# Refining an antibody Fv against a DUF551 domain-containing protein

The target, from a DUF551 domain-containing protein: MQILINALDKIKKEISPASSLYDRGWNDALEKAKECFTSYNPVIEWIPTELMLPPEPDEDVDIEELPQYTVTIKGAEWPTSLRYIGNGEWADVGVGREIKYTVSAWMPMPEAYKEN

The starting Fv: VH: EVQLEESGPELVKPGASVKISCKASGYIYPPSVANWLRQKPGQGLEWIGWVFFDQTSYNEKFKDKATLTADTSSSIVYMHLSSLTSDDNAVYFCTRNTQPVSLAYWGEGTLLTVSS VL: DILMTQTPLSLPVSLGDQASISCRSSQSLLDRHKLNFLEWYLQKPGQSPTLLIYKASKRFSGVPDRFSGSGSGTDFTLKISRVEAEDLGVYYCFQFLQSPYTFGAGTKLEVK

Predicted structure:
């Protein structure tokens, strides 16, 4: 959340008495976008794979070191968890690599709930 | 608790076809891969193939013998066996994977007897 | 095809003995992500097989700690530290790295 707010602030236009209505409208739109982000708390959202993929893992990383993500697979009724193995490919440890997952969206997995 | 319910024993004549079903009940973390296996009397286990939504893979030995399908939800999978002979006498198992295990859940087996 | 060779094919034991079963694959079952595509199953008489070990070395939930798996690549071992009567049956190793997926021929664990 804060990272997105900071990115919006970086593209804010400088305003002076000579500033155009376009520049002022741009800044107004940025402020409204920031309000939407801050009012949506917590932010756990589906990330479309067309928009962004998870970070690329190093080559030959142990599968147990790769994070699991919550994903939507085309045709599936329910979300599941998969590991991202890079280059747009996803893996289930209990399944042979010949199976192709068409992942449409993903999100980070939260940490397990911990009792006091 | 996950249970795999296979259709009951089959007694058929040579040249006939049979369709064996495998229904999953209880919670399976979807989507899961269904495998089919064969065990002839007194012999070991053979892998026939798997089905995952509209994807299939077959052992070449069974490519002209078996056809695997799944219903829309993948809660029921089917194996169609054609042109049956006494060489097809066996118990047929269905399985489902879960992360991180490939053959986590097993049906009780379907006994197929082709009378000669 | 990946050939899975189990030894011995028959393993007579006295109850309480240690048992050791070998499985050798004709090709490495280790992928570039350091995953061994090797599982061990036990089939008791008249029953469906049940999972014992996955990822070559991990015990499945509910499997007693007297069972252990080891090995990587092409050579794998299943050990039972103290054989009990409920452990009798046929043990299979299974690979699912490459189609066709294949089982070893089985090792029958039986009382002397």
């Amino acid at each position: 959340m804060q990272i997105l707010i900071n990115a919006l602030d970086k593209i804010k236009k400088e305003i002076s008495p000579a500033s155009s209505l376009y520049d002022r409208g741009w800044n107004d739109a940025l402020e409204k976008a920031k309000e939407c982000f801050t009012s949506y708390n917590p932010v756990i959202e589906w990330i479309p794979t067309e928009l962004m993929l998870p970070p690329e893992p190093d080559e030959d990383v142990d599968i147990e070191e790769l994070p699991q993500y919550t994903v939507t697979i085309k045709g599936a009724e329910w979300p599941t968890s998969l590991r991202y193995i890079g280059n747009g490919e996803w893996a289930d440890v209990g399944v042979g690599r010949e199976i192709k997952y068409t992942v449409s969206a993903w999100m980070p997995m939260p940490e397990a709930y911990k009792e006091n | 608790e996950v249970q795999l319910e296979e259709s009951g024993p089959e007694l058929v004549k040579p040249g006939a076809s049979v369709k064996i079903s495998c229904k999953a009940s209880g919670y399976i973390y979807p989507p899961s891969v269904a495998n089919w296996l064969r065990q002839k009397p007194g012999q070991g286990l053979e892998w026939i193939g798997w089905v995952f939504f509209d994807q299939t893979s077959y052992n070449e030995k069974f490519k002209d013998k078996a056809t695997l399908t799944a219903d829309t939800s993948s809660s029921i999978v089917y194996m169609h066996l054609s042109s049956l002979t006494s060489d097809d006498n066996a118990v047929y198992f269905c399985t489902r994977n879960t992360q991180p295990v490939s053959l986590a859940y097993w049906g009780e087996g379907t006994l197929l007897t082709v009378s000669s | 095809d990946i050939l899975m060779t189990q030894t011995p094919l028959s393993l007579p034991v006295s109850l309480g003995d240690q048992a050791s079963i070998s499985c050798r694959s004709s090709q490495s079952l280790l992928d570039r992500h350091k995953l061994n595509f090797l599982e061990w199953y036990l089939q008791k008489p008249g029953q469906s097989p049940t999972l014992l070990i996955y990822k070559a070395s991990k015990r499945f939930s509910g499997v007693p700690d007297r069972f252990s798996g080891s090995g990587s690549g092409t050579d794998f071992t299943l050990k039972i530290s103290r054989v009990e009567a409920e452990d009798l049956g046929v043990y299979y190793c299974f690979q699912f790295l490459q189609s066709p997926y294949t089982f070893g021929a089985g090792t029958k664990l039986e009382v002397k």

Residues are numbered sequentially along each chain, not by an antibody scheme. Binder residues carry the prefix VH or VL, and all others belong to the target. Every structure and outcome here is a computed prediction, untested at the bench.

## The site

The site centers on a target loop running from D92 to Y101, where hydrophobic V93, V95 and I99 lie among charged residues. VH meets this loop and a neighboring surface around A76 and T80. VL reaches both the loop and an acidic stretch surrounding I63.

Each design is compared with the reference, the best design so far, which is initially the starting Fv.

## VH Y29F, S57D and S102G with VL L35D

The predicted change in binding is a large decrease. In the reference, VH Y29 lies against T80, VH S57 hydrogen-bonds to E98, VH S102 grazes G94, and VL L35 covers I63 and V93. The new complex cannot be modelled reliably. Aspartates beside an acid and a hydrophobic patch are plausible liabilities, but neither is isolated here.

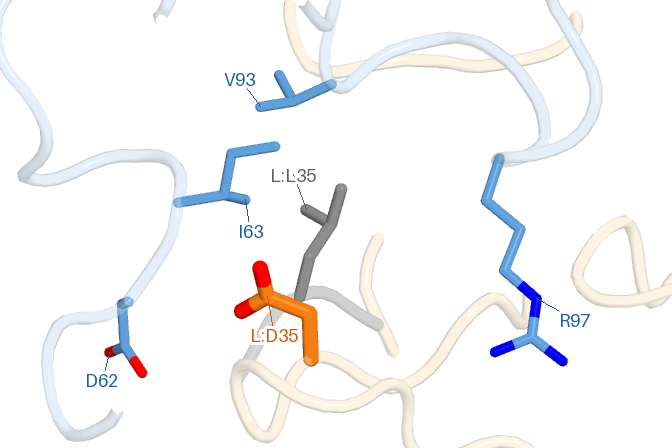
VL L35D, with the old side chain in gray, the new one in orange, and target D62, I63, V93 and R97 in blue. These views use one predicted model apiece and draw its polar contacts as dashes; a bond that most other predictions lack is treated as absent in the text.

## VH S57R

This Fv is expected to stick to the target about as well as the reference. In CDR-H2, a hydrogen bond to E98 becomes a salt bridge, and VL Y101 also bonds to E98. The cost of desolvating and ordering arginine may cancel the gain. Serine stays.

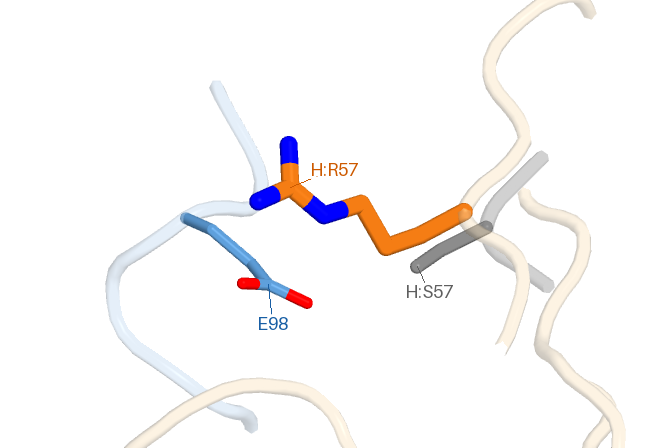
VH S57R beside target E98.

## VH V33I and F53Y with VL D31T and L35V

Modelled affinity falls sharply. Beforehand, VH V33 contacts V95 and I99, VH F53 meets G75 and A76, VL D31 pairs with R97, and VL L35 covers I63 and V93. No dependable binding arrangement emerges afterward, so contacts cannot explain the loss.

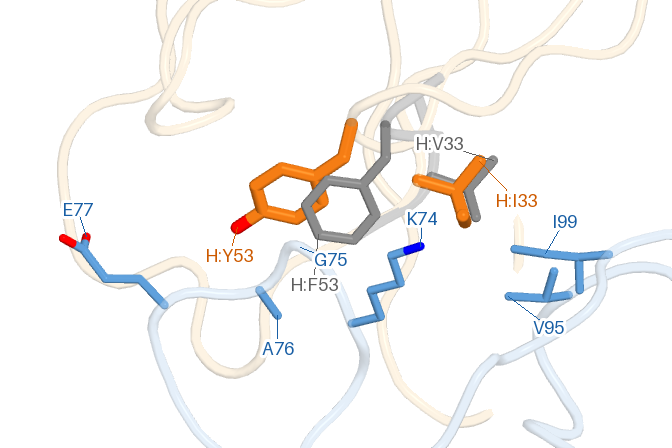
VH F53Y and V33I with target G75, A76, V95 and I99.

## VL L35G

The prediction classes this substitution as strongly affinity-reducing. Glycine gives up the CDR-L1 leucine's contacts with I63 and V93. VL H33 also leaves I63, and VH loses hydrogen bonds to E98 and Q68. Despite some new contacts nearby, removing the side chain probably uncovers the patch and loosens the loop.

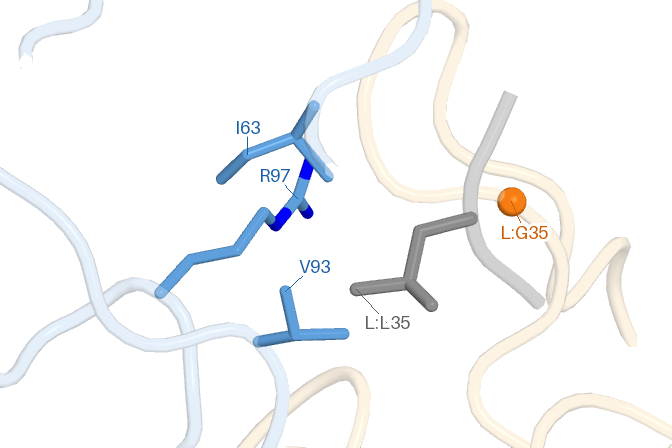
VL L35G with target I63, V93 and R97.

## VH S102G with VL D31E, K34S and L35F

Computed binding shows a decrease. VL F35 preserves the contacts with I63 and V93, and VH G102 still grazes G94. However, VL E31 does not keep the salt bridge to R97, and VL S34 only brushes D62, where lysine rested. Losing a positive charge beside the acidic stretch may contribute, though the effects cannot be separated.

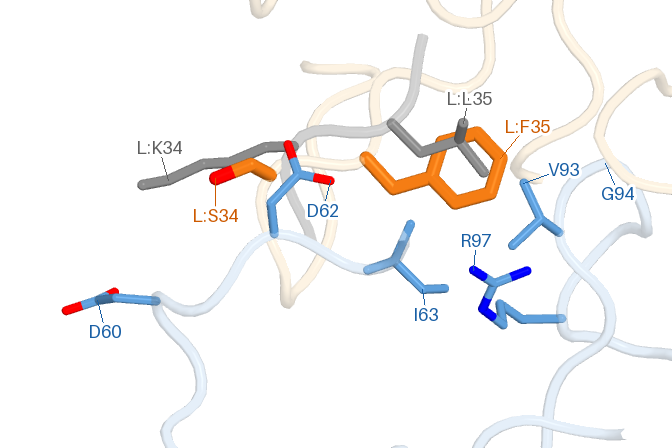
VL L35F and K34S near target D60, D62, I63 and V93.

## VL L35V

The Fv bearing valine is predicted to hold the target less well than the reference. It still touches I63 but loses V93, suggesting that the shorter, branched side chain cannot span the patch.

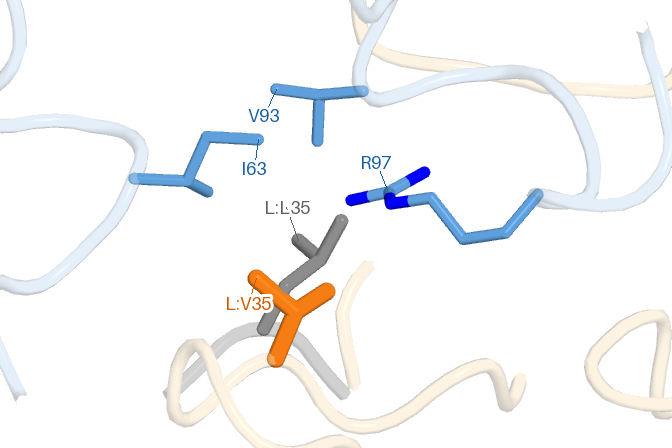
VL L35V facing target I63, V93 and R97.

## VL R32M

Expected affinity moves downward. This CDR-L1 arginine only skims D60, and methionine finds no lasting partner. The VH Q99 bond to Q68 and the VH P100 contact with V93 also disappear. A positive charge may help near this acidic surface even without a salt bridge.

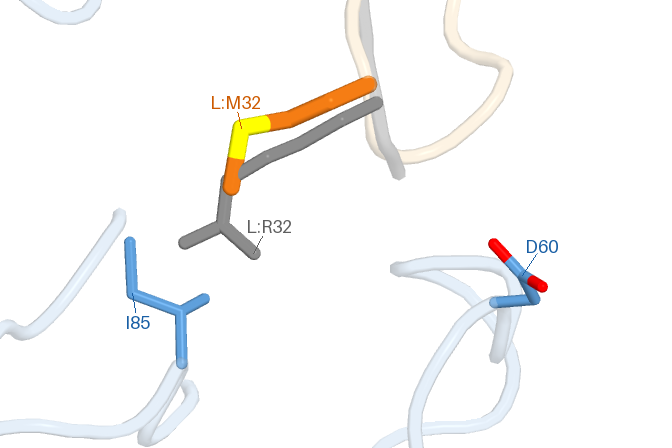
VL R32M with target D60 and I85.

## VH S102E

This design is modelled as strongly affinity-reducing. The CDR-H3 serine sits at the edge of G94, whereas glutamate makes no stable target contact. VL F96 loses G94, and VH Q99 trades its bond to Q68 for one to D92. A larger, charged residue may disturb the fit around the central loop.

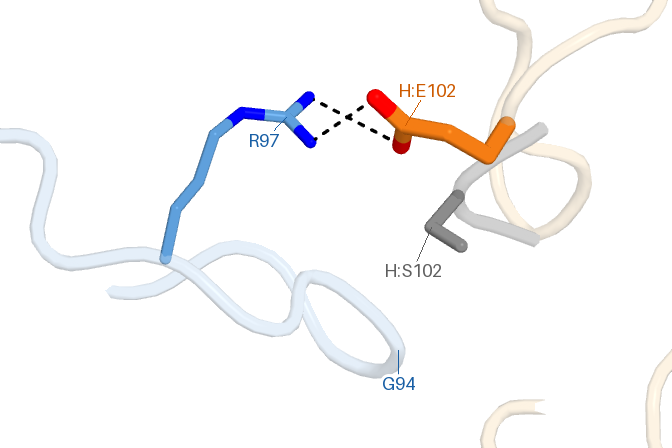
VH S102E near target G94 and R97.

## VL D31A

The predicted change in binding is an increase. Alanine gives up the salt bridge to R97 and makes no lasting contact itself, but neighboring VL R32 now lies against E59 and pairs with E89. Removing a negative charge may let CDR-L1 settle against these acids. Contacts shift in VH too, where VH P30 gains T80 and VH P31 draws back from A76 and T80. This design becomes the reference.

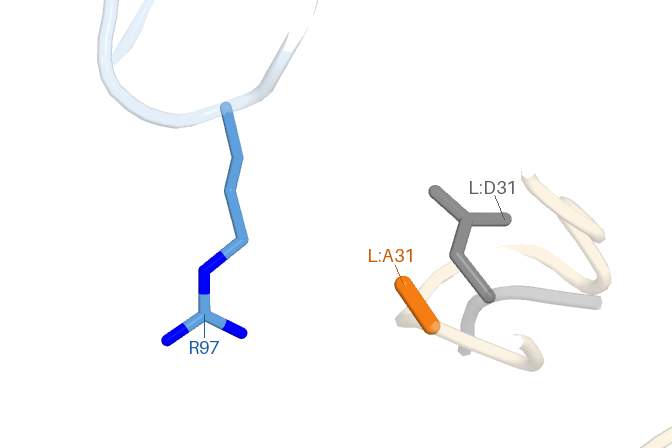
VL D31A beside target R97.

## VL L35S

With serine, the Fv is expected to bind about as well as the reference. Leucine, which in this background rests only on I63, gives way to a hydrogen bond with R97. That bond may offset the lost packing, an option that glycine and valine side chains lack, although those were tried before VL D31A. Leucine stays.

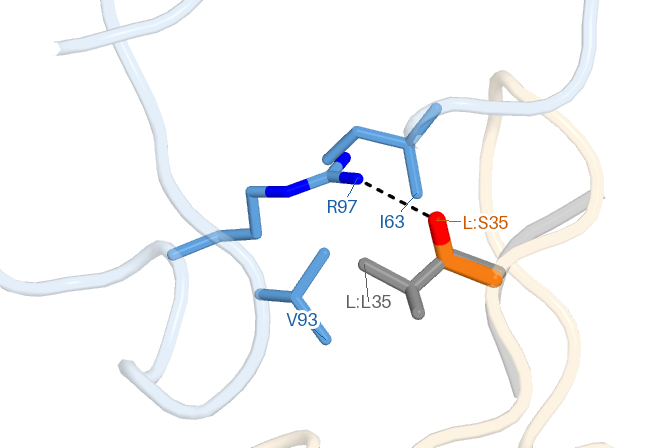
VL L35S with target I63, V93 and R97.

## VL Y101W

Computed affinity drops. The CDR-L3 tyrosine hardly reaches G96, while tryptophan presses against I99. However, VL S99 loses its hydrogen bond to E98 and VL K55 its salt bridge to D62. The larger ring seems to cost more in polar contacts than it adds in packing.

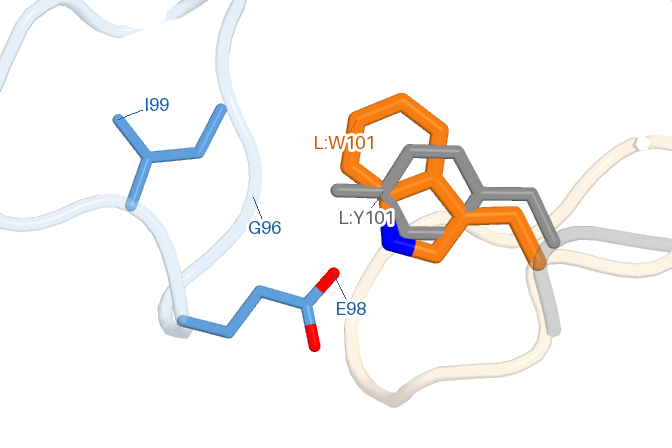
VL Y101W among target G96, E98 and I99.

## VH P30F and F52W with VL Y54G and Y101F

This combination is predicted to be strongly affinity-reducing. VH W52 adds I73 to its partners and VL F101 meets E98, but VH F30 scarcely holds T80 and VL G54 loses a light contact with E64. Hydrogen bonds to the backbones of P79 and K100 vanish, while VH Q99 gains others. No single substitution can be blamed.

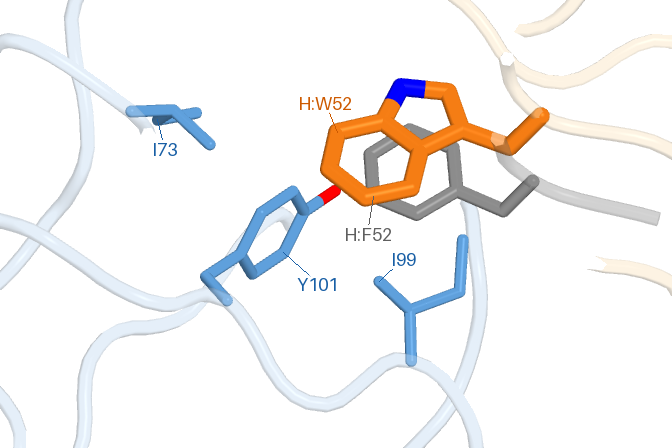
VH F52W with target I73, I99 and Y101.

## VL L35W

Modelled binding shows an increase. Where leucine touches only I63, tryptophan spans I63, A91 and V93 and hydrogen-bonds to the V93 backbone. VL Y54 also gains a bond to E64. Indole offers both a broad nonpolar face and an NH donor, which appears to suit a hydrophobic patch edged by exposed backbone. The substitution joins VL D31A in the reference.

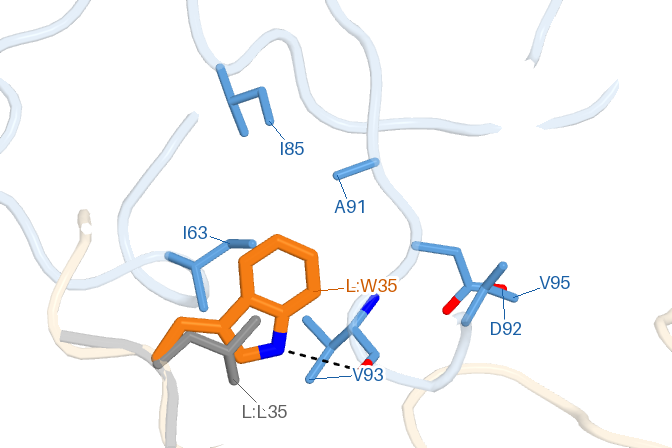
VL L35W with target I63, A91 and V93.

## VH P31N, W50Y, T56K and T98D

This Fv is predicted to stick better than the reference. In CDR-H1, VH P31 only brushes A76 and T80, whereas asparagine hydrogen-bonds to T80 and D92, nestles against L82 and target Y101, and bonds to that tyrosine through its own backbone. VH Y50 keeps the I99 contact, and VH positions 56 and 98 have no steady target partner before or after. VH Q99 gains a bond to R83 and loses one to Q68.

The asparagine is a plausible contributor, but no design isolates it. All four substitutions enter the reference.

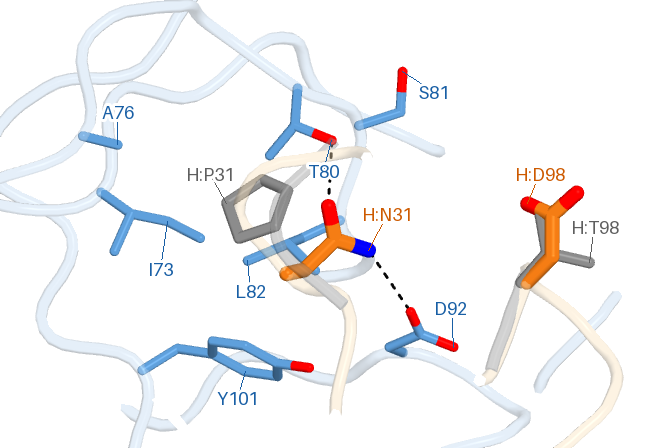
VH P31N and T98D with target T80, L82, D92 and Y101.

## VH N97I

Predicted affinity declines. Isoleucine keeps V95 and adds G94, but cannot replace asparagine's hydrogen bond to D92. Nearby VH Q99 loses its bonds to R83 and the backbones of S81 and V93, suggesting that asparagine helps organize the polar network of CDR-H3.

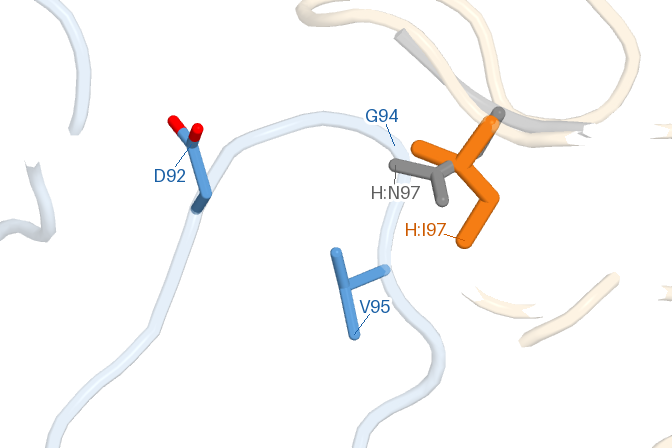
VH N97I beside target D92, G94 and V95.

## VH V101I with VL F96R, L97G and S99L

The calculation classes this set as strongly affinity-reducing. VH I101 and VL G97 remain marginal contacts. VL R96 trades packing against G94 for bonds to the V93 and V95 backbones, while VL L99 touches E98 without serine's hydrogen bonds. VL W35 also loses its bond to V93. Burying a charge and depriving E98 of a polar partner could both be costly.

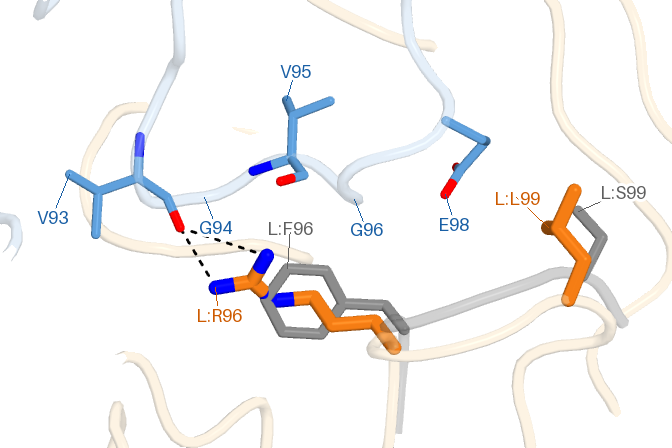
VL F96R and S99L along target V93, G94, V95 and E98.

## VH V33S and F52W with VL A31L and R32I

The expected change in binding is a decrease. VH W52 adds I73 and VL L31 reaches R97. Against that, VH S33 loses V95 and most of its contact with I99, and VL I32 forfeits the salt bridges to E59 and E89. These losses plausibly outweigh the added packing, and the reference stands.

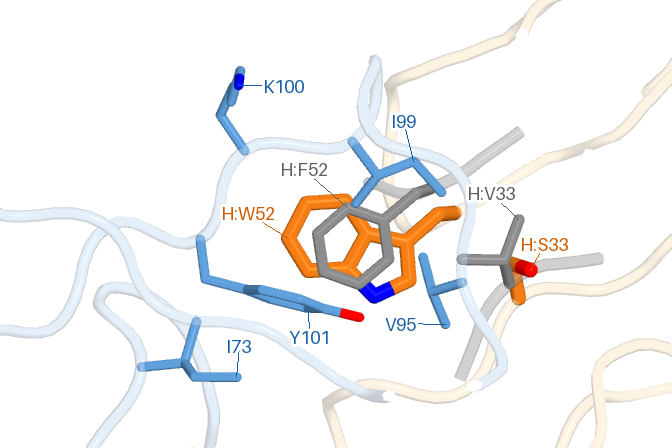
VH F52W and V33S with target I73, V95, I99 and Y101.

## The final design

The best design overall: VH: EVQLEESGPELVKPGASVKISCKASGYIYPNSVANWLRQKPGQGLEWIGYVFFDQKSYNEKFKDKATLTADTSSSIVYMHLSSLTSDDNAVYFCTRNDQPVSLAYWGEGTLLTVSS VL: DILMTQTPLSLPVSLGDQASISCRSSQSLLARHKWNFLEWYLQKPGQSPTLLIYKASKRFSGVPDRFSGSGSGTDFTLKISRVEAEDLGVYYCFQFLQSPYTFGAGTKLEVK

It carries VH P31N, W50Y, T56K and T98D with VL D31A and L35W. It is predicted to bind far better than the starting Fv, and its interface is modelled with confidence.

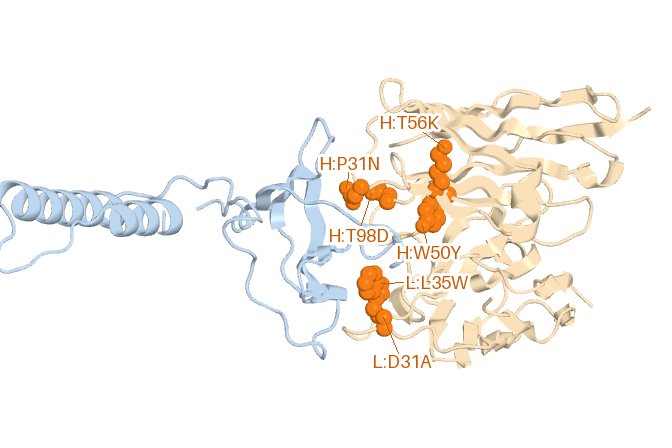
The whole final complex, with the target in pale blue, the binder in pale orange, and side chains that differ from the start as orange spheres.

## What this target wants from a binder

The predictions favor hydrophobic cover for the central loop and I63. Tryptophan does best among the residues tried at VL 35, while VH V33, VH Y50, VH F52 and VL F96 surround V95 and I99. Polar partners complete the fit: the amides of VH N31, VH N97 and VH Q99 engage T80, D92 and R83, and VL S99 engages E98.

Toward the target's acidic residues, the predictions favor positive charge at VL R32 and VL K55, with alanine preferred to aspartate at VL 31 despite the lost salt bridge.

They disfavor glycine or valine at VL 35, glutamate at VH 102, tryptophan at VL 101, and nonpolar replacements for VL R32 or VH N97. Extra packing is generally not expected to help when it displaces established hydrogen bonds.